The target was Immunity protein 30 domain-containing protein, from Bacteroidota.

Target sequence: MDIETLVQRLNAINPNDESLYEVDAIIALLNNLDVHEAKKAIEPLLKIFERLDEGHYDGVLWSIIHGIEGLKEYEDDLIVSVNRCPNEYNLLMINRILNSGQRTFKSTDYLSLLQDLHRDNKLSPYLKGEIGDYIDRHS

Starting nanobody, numbered sequentially along the chain: EVQLVESGGGLVQPGRSLTLSCAASGFTVRDASMGWYRQAPGKQRELVAAILGAYINYADSVKGRFTISRDNAKNSIYLQMNSLRPEDTALYYCAADLMRTGDTYWGQGTQVTVSS

All structures and effects described here were computed, and none was measured in an experiment.

The first mutant made two edits in the binder's CDR3 loop, L98->T and R100->K. It outperformed the starting design in silico. At position 98, threonine only grazed the target's W62, as leucine had. R100 had lightly touched the target's Y134, and lysine brushed that residue along with L92, E130 and D133. Such faint contacts did not explain the gain, and the pairing left each edit's share open. Both were carried forward into the incumbent, meaning the best design so far.

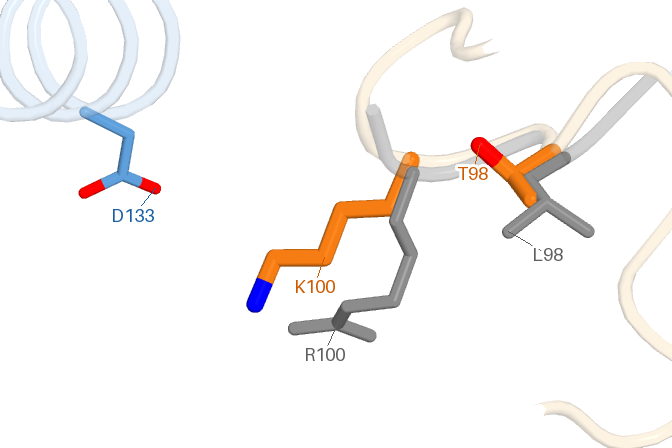
The L98->T and R100->K edits near the target's D133, with old side chains in gray, new ones in orange and target residues in blue. In every panel, a dashed line is a polar contact in that particular model; the text follows the consensus of the predictions, so the two can differ.

D97->S and D103->S replaced two CDR3 aspartates with serine. Predicted affinity was far lower than the incumbent's. D97 had rested against the target's W62, hydrogen-bonded to H66 and formed a salt bridge with R96. D103 had hydrogen-bonded to the target's N99 and paired with R137. The mutant could not be placed reliably on the target. Serine is shorter than aspartate and uncharged, so leaving the target's arginines without acidic partners was a plausible cause. Neither edit was kept.

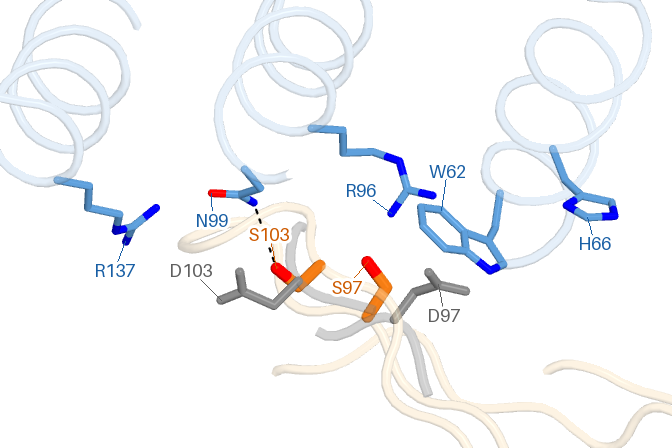
D97->S and D103->S, shown with the target's W62, H66, R96, N99 and R137.

The next mutant combined Y55->W in CDR2 with T104->Y in CDR3, and it was a much poorer predicted binder. Y55 had laid its ring against the target's Y21, G59 and V60 while hydrogen-bonding to D24 and S63, and T104 had hydrogen-bonded to the target's R96. No dependable complex emerged with the larger residues. Tryptophan lacks tyrosine's hydroxyl, and tyrosine holds its hydroxyl much farther out than threonine, so either edit could have spoiled the polar geometry. The incumbent stayed.

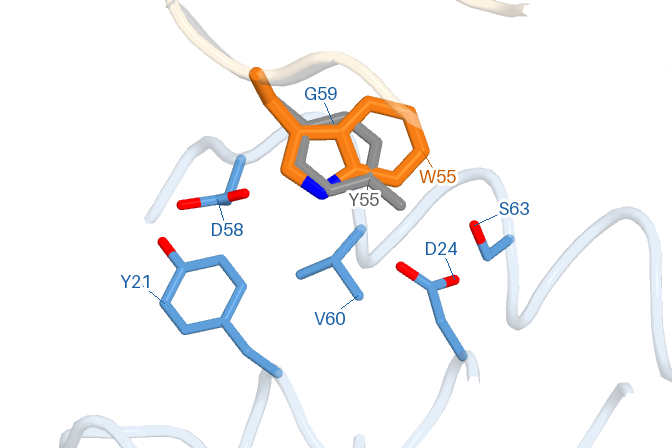
Y55->W among the target's Y21, D24, G59, V60 and S63, with the mutant overlaid on the incumbent's pose.

K100->R, on its own, restored the starting residue at this CDR3 position. The edit was predicted to be about neutral. Lysine had skimmed the target's L92, E130, D133 and Y134, and arginine skimmed the same patch except for E130. Two long, positively charged side chains appeared interchangeable at such a loose contact, and the incumbent retained K100.

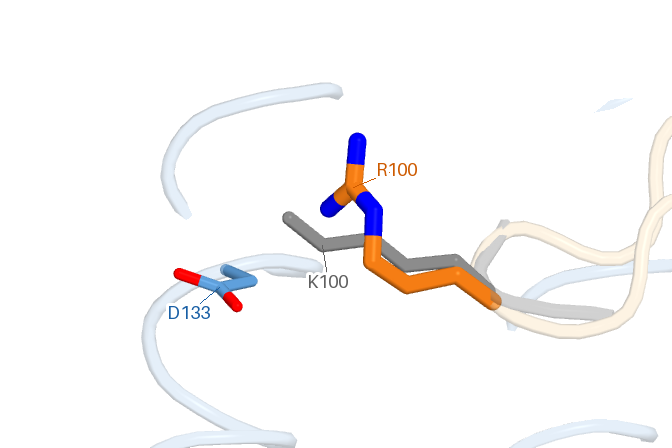
K100->R beside the target's D133.

With D97->N and M99->W, both in CDR3, the nanobody was far less likely to bind, by the model. M99 had made only glancing contact with the target's W62 and L92, whereas D97 had engaged W62, H66 and R96. The mutant had no trustworthy bound position. Asparagine preserves aspartate's shape but lacks the charge for a salt bridge, and tryptophan might have been too bulky to replace a flexible methionine. These explanations could not be separated, and both edits were dropped.

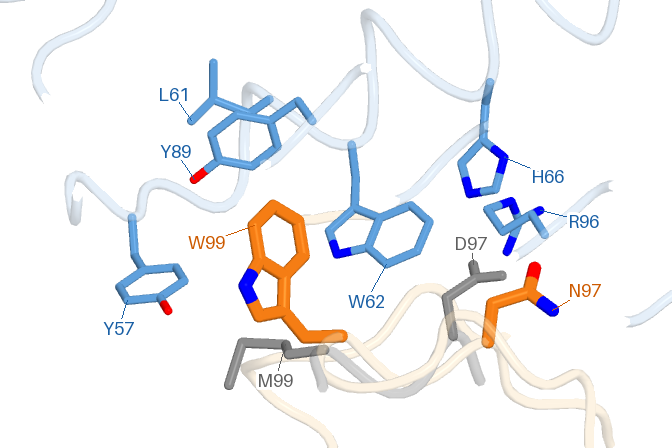
D97->N and M99->W, with the target's Y57, L61, W62, H66, Y89 and R96.

Y55->L in CDR2 was paired with G102->W in CDR3. This mutant underperformed the incumbent in silico by a wide margin, and its placement was too uncertain to read contacts from. A leucine side chain cannot supply the hydrogen bonds that Y55 had made to the target's D24 and S63. G102 had bonded through its backbone to the target's R96, and a large side chain there may have obstructed that close approach. The incumbent was unchanged.

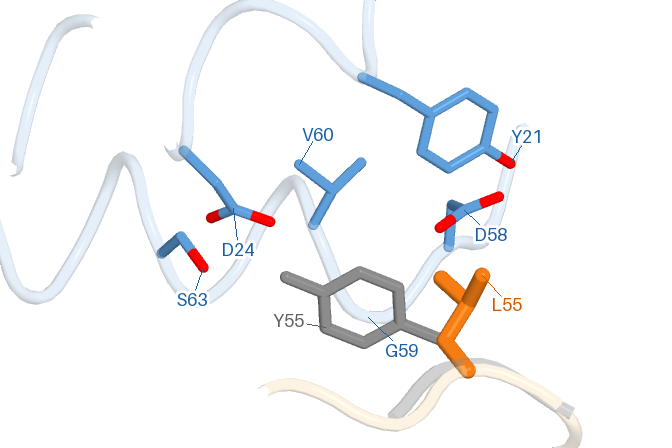
Y55->L superimposed on the incumbent's pose, near the target's Y21, D24, G59, V60 and S63.

Another mutant joined L52->Q in CDR2 to K100->R in CDR3, a combination predicted to be strongly deleterious. L52 had sat against the target's G59, but glutamine lay against W62 and S63, and the binder shifted. Its Y55 lost contact with the target's Y21 and G59 and exchanged its hydrogen bond to D24 for simple packing. The binder's M99 settled against the target's Y89 and L92, while R100 found no stable partner. Since K100->R alone had been about neutral, the likelier cause was L52->Q, which put a polar amide where a nonpolar side chain had fitted. The mutant was set aside.

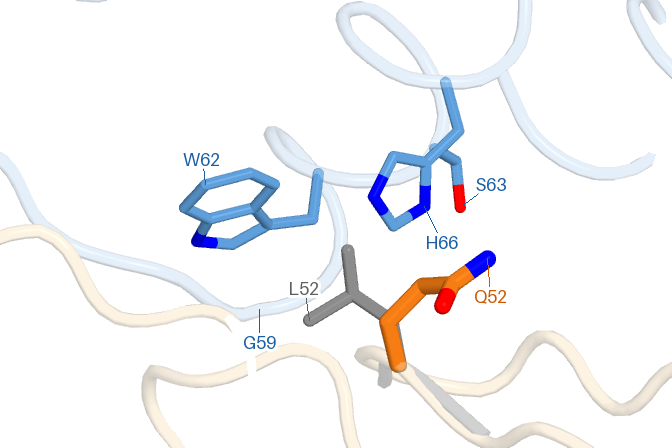
L52->Q with the target's G59, W62, S63 and H66, the earlier binder overlaid on the new pose.

N57->K in CDR2 was then combined with the same K100->R edit. Predicted affinity was higher than the incumbent's. N57 had simply rested against the target's D24. Lysine kept that contact and added a salt bridge to D24 and a hydrogen bond to the target's S63, while R100 only brushed L92 and Y134. Given the neutral result for K100->R alone, the gain probably came from placing a flexible, positively charged side chain beside an acid. This mutant became the incumbent, carrying K57, T98 and R100.

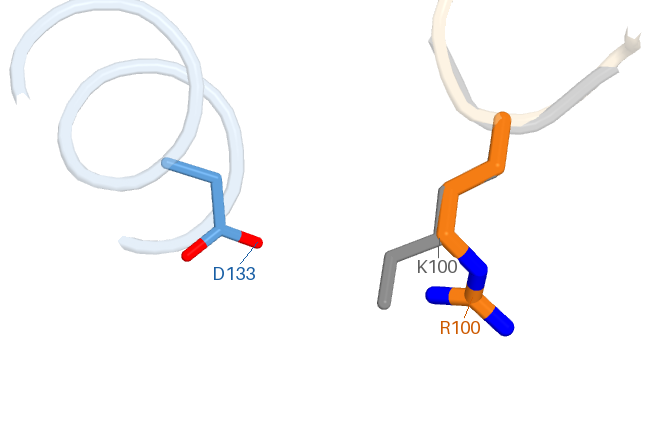
The K100->R edit of this mutant, drawn with the target's D133.

The single edit D103->G removed a side chain from CDR3 and produced a much poorer predicted binder. Glycine offered nothing to replace the aspartate's hydrogen bond to the target's N99 or its salt bridge with R137, and no convincing bound arrangement was found. The result pointed to D103 as an anchor, although glycine may also have made the loop too flexible. The aspartate was retained.

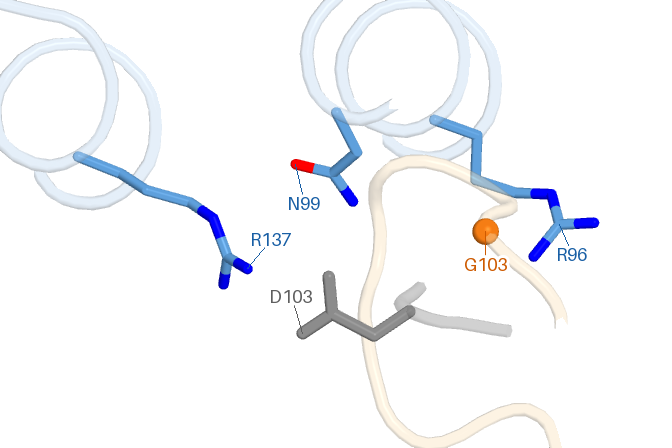
D103->G laid onto the incumbent's pose, with the target's R96, N99 and R137.

In CDR1, S33->Y exchanged a small side chain for an aromatic one. The edit was predicted to be beneficial. Serine had contacted only the target's W62, whereas tyrosine lay against both W62 and H66. Those target residues present flat rings, and a ring on the binder plausibly covered them more fully than serine could. Y33 was carried forward into the new incumbent.

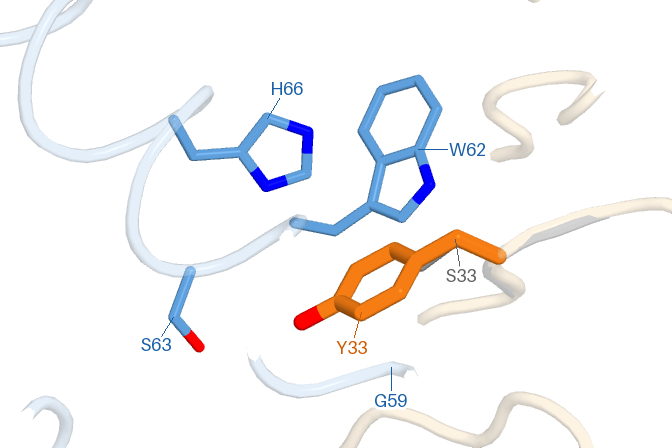
S33->Y alongside the target's G59, W62, S63 and H66.

Y33->L in CDR1 and L52->Y in CDR2 were tried together, and the mutant underperformed in silico. Leucine at 33 still met the target's W62 but no longer reached H66. Tyrosine at 52 spread from the target's G59 onto its Y57 and D58. Elsewhere, the binder's M99 gained packing against the target's W62, and the R100 backbone bonded to the target's Y134. The added contacts did not yield a better design, perhaps because the ring at 33 was worth more. Neither edit was adopted.

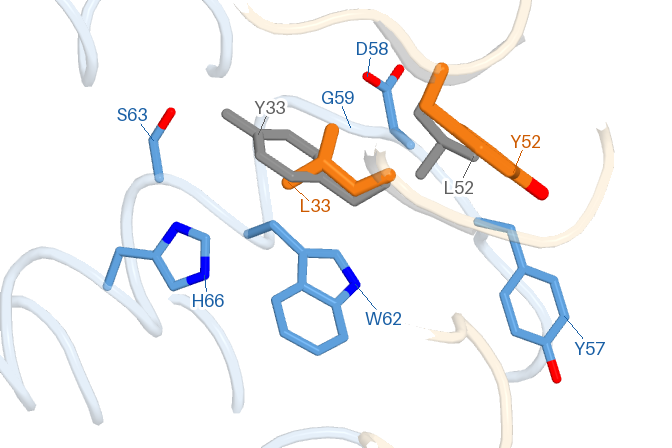
Y33->L and L52->Y, with the target's Y57, D58, G59, W62, S63 and H66.

Two CDR2 edits came next, Y55->H and K57->R. By the model, this mutant was much less likely to bind. Histidine preserved the hydrogen bond to the target's D24 and the packing against G59 and V60, but lost Y21 and S63. Arginine merely grazed the target's D24, I27 and S63, without lysine's salt bridge or hydrogen bond. A new contact between the binder's L52 and the target's W62 did not compensate. Exact length and shape seemed to matter here even between chemically related residues, and the incumbent stood.

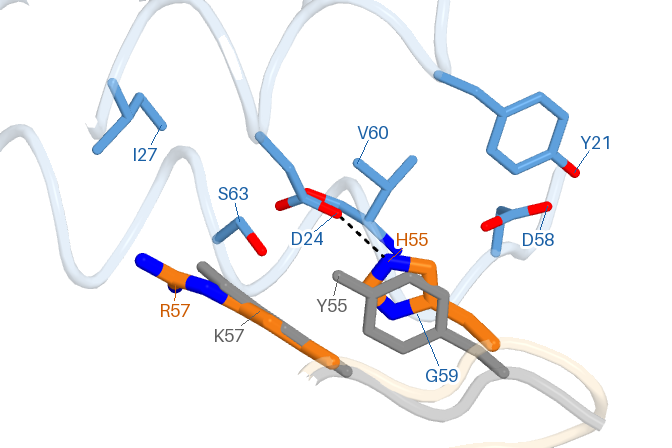
Y55->H and K57->R among the target's Y21, D24, I27, G59, V60 and S63.

Y33->P in CDR1 accompanied G102->A in CDR3. Predicted affinity fell sharply, and the complex could not be modelled with confidence. Proline lacks the aromatic ring that had covered the target's W62 and H66, and it constrains the backbone. Alanine adds just a methyl group, but that can disfavor backbone angles open to glycine, possibly including those that let G102 bond to the target's R96. Either edit could have been responsible, and both were discarded.

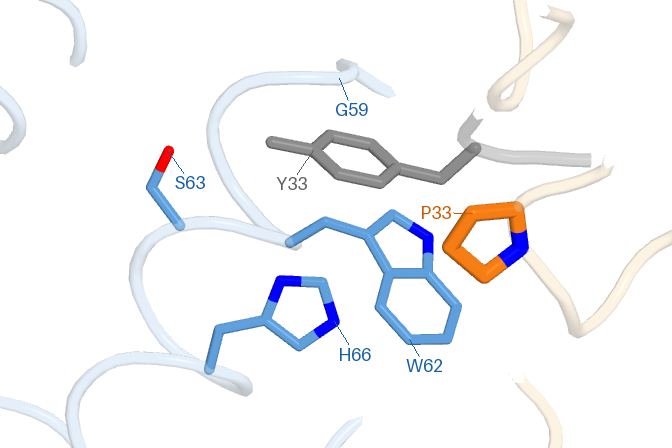
Y33->P, shown with the target's G59, W62, S63 and H66.

The mutant carrying Y55->S in CDR2 and R100->I in CDR3 was a far poorer predicted binder. Serine only skimmed the target's D58 and G59, giving up tyrosine's packing and hydrogen bonds. In the current incumbent, R100 formed a salt bridge with the target's D133, whereas isoleucine made a backbone hydrogen bond to Y134. Losing the ring probably mattered, but the lost charge pair may also have contributed. Y55 and R100 stayed.

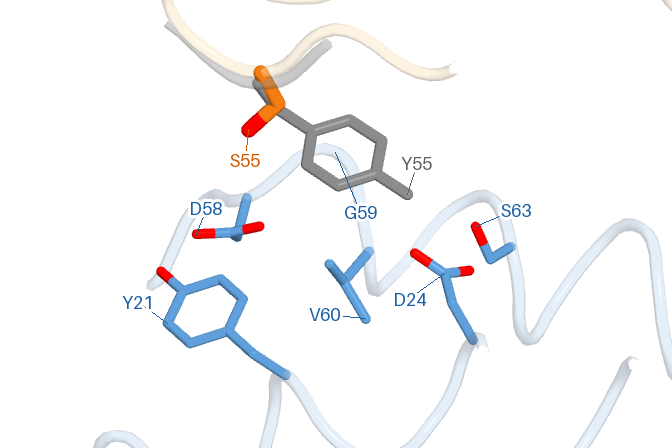
Y55->S near the target's Y21, D24, D58, G59, V60 and S63.

D103->T placed a small, neutral polar residue in CDR3 and was predicted to be deleterious. Threonine made only slight contact with the target's R96 and did not reproduce the bonds to N99 and R137. The binder's T101 also lost its backbone hydrogen bonds to the target's N95 and N99 and its packing against R137. New contacts from the binder's D31, Y33 and L52 to the target's Y57, G59 and D58, respectively, did not make up the difference. As with glycine, the missing carboxylate was a likely cause, and it may have helped hold the neighboring backbone in place. The edit was not kept.

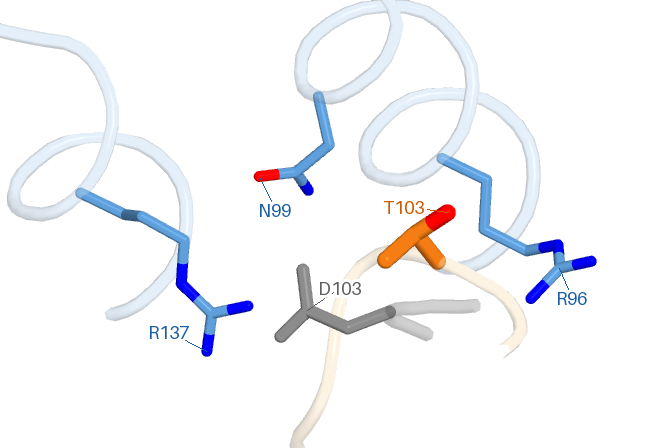
D103->T beside the target's R96, N99 and R137.

Y33->V was tested alone in CDR1, and it greatly underperformed the incumbent in silico. Valine touched the target's W62 but not H66. The binder's L47 and A50 now also met W62, and its D97 hydrogen-bonded to W62 instead of H66. Y55 lost its bond to the target's S63, and R100 its salt bridge with D133. A short, branched side chain apparently let the interface rearrange around W62 at the expense of polar contacts elsewhere. Y33 remained.

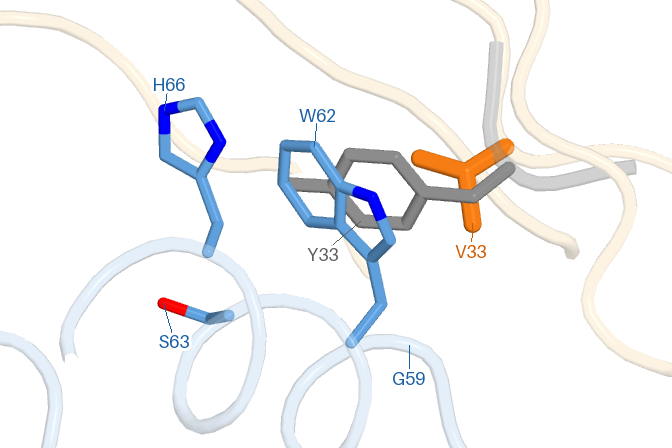
Y33->V with the target's G59, W62, S63 and H66.

In CDR2, Y55->T was combined with K57->F. The pair made binding far less likely, by the model, and left no well-defined complex. Threonine was probably too short to span the target's Y21, G59 and V60 as tyrosine had. Phenylalanine could form neither lysine's salt bridge with the target's D24 nor its hydrogen bond to S63. The incumbent was kept.

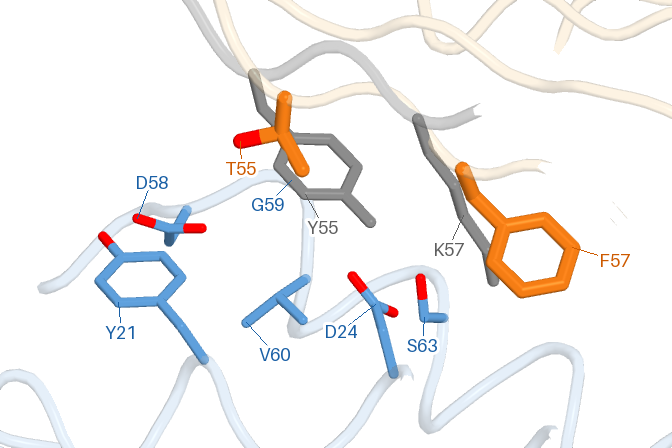
Y55->T and K57->F, drawn with the target's Y21, D24, G59, V60 and S63.

T101->S and G102->R changed adjacent CDR3 residues, and predicted affinity was much lower. T101 had bonded through its backbone to the target's N95 and N99, besides packing against and hydrogen-bonding to R137. Serine only brushed R137. Arginine at 102 lost glycine's backbone bond to the target's R96 and just grazed R96 and N99. Its bulk and positive charge may have pushed the loop away from the target's arginines, though the two edits were not separated. New contacts from the binder's D31, Y33 and M99 did not offset the losses, and the incumbent held.

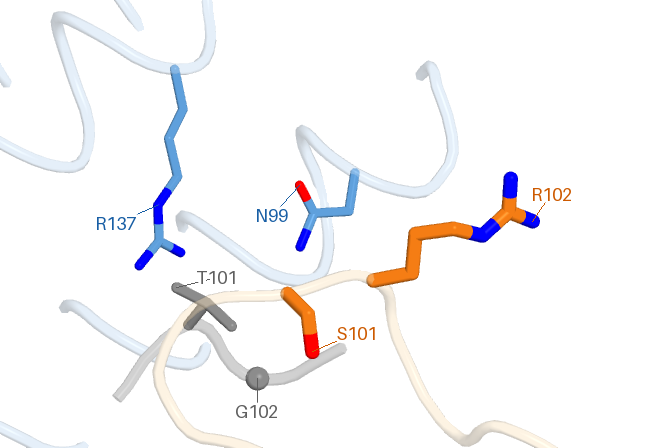
T101->S and G102->R with the target's N99 and R137, the earlier binder overlaid on the new pose.

The best design overall differed from the start by S33->Y, N57->K and L98->T. It was a far better predicted binder than the starting nanobody, and its interface was modelled with confidence.

Final sequence: EVQLVESGGGLVQPGRSLTLSCAASGFTVRDAYMGWYRQAPGKQRELVAAILGAYIKYADSVKGRFTISRDNAKNSIYLQMNSLRPEDTALYYCAADTMRTGDTYWGQGTQVTVSS

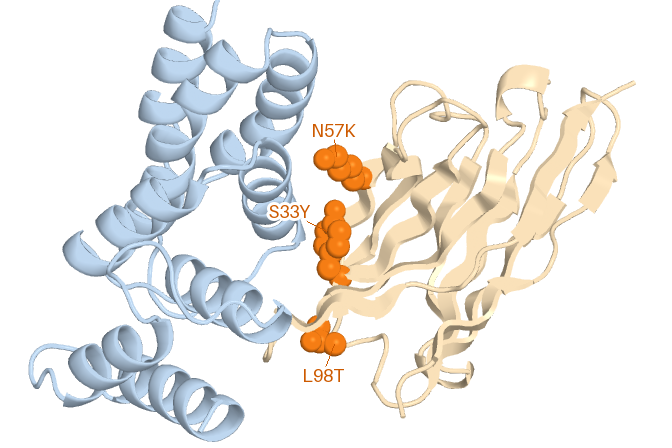
The whole final complex, with the target in pale blue, the binder in pale orange and the side chains that differ from the start as orange spheres.

Against this largely helical site, the predictions favored aromatic packing combined with matched charges. In CDR1, they preferred tyrosine at 33, covering the target's W62 and H66. In CDR2, they favored leucine at 52 against the target's G59, tyrosine at 55 across Y21, G59 and V60, and lysine at 57, with the latter two both bonding to the target's D24 and S63.

In CDR3, the predictions favored aspartates at 97 and 103, facing the target's R96 and R137. Between them, threonine at 101 and glycine at 102 presented their backbone to the target's N95, R96 and N99, and nearby T104 also bonded to R96. Position 100 accepted lysine or arginine when the two were compared, and arginine reached the target's D133 in the final design.

The clearest things to avoid, judging from single edits, were removing the acid at 103 and replacing the ring at 33 with valine. The predictions also disfavored mutants that neutralized D97, replaced L52 or Y55, enlarged G102 or T104, or put arginine or phenylalanine at 57. Those edits always came in pairs, so their individual costs remained less certain.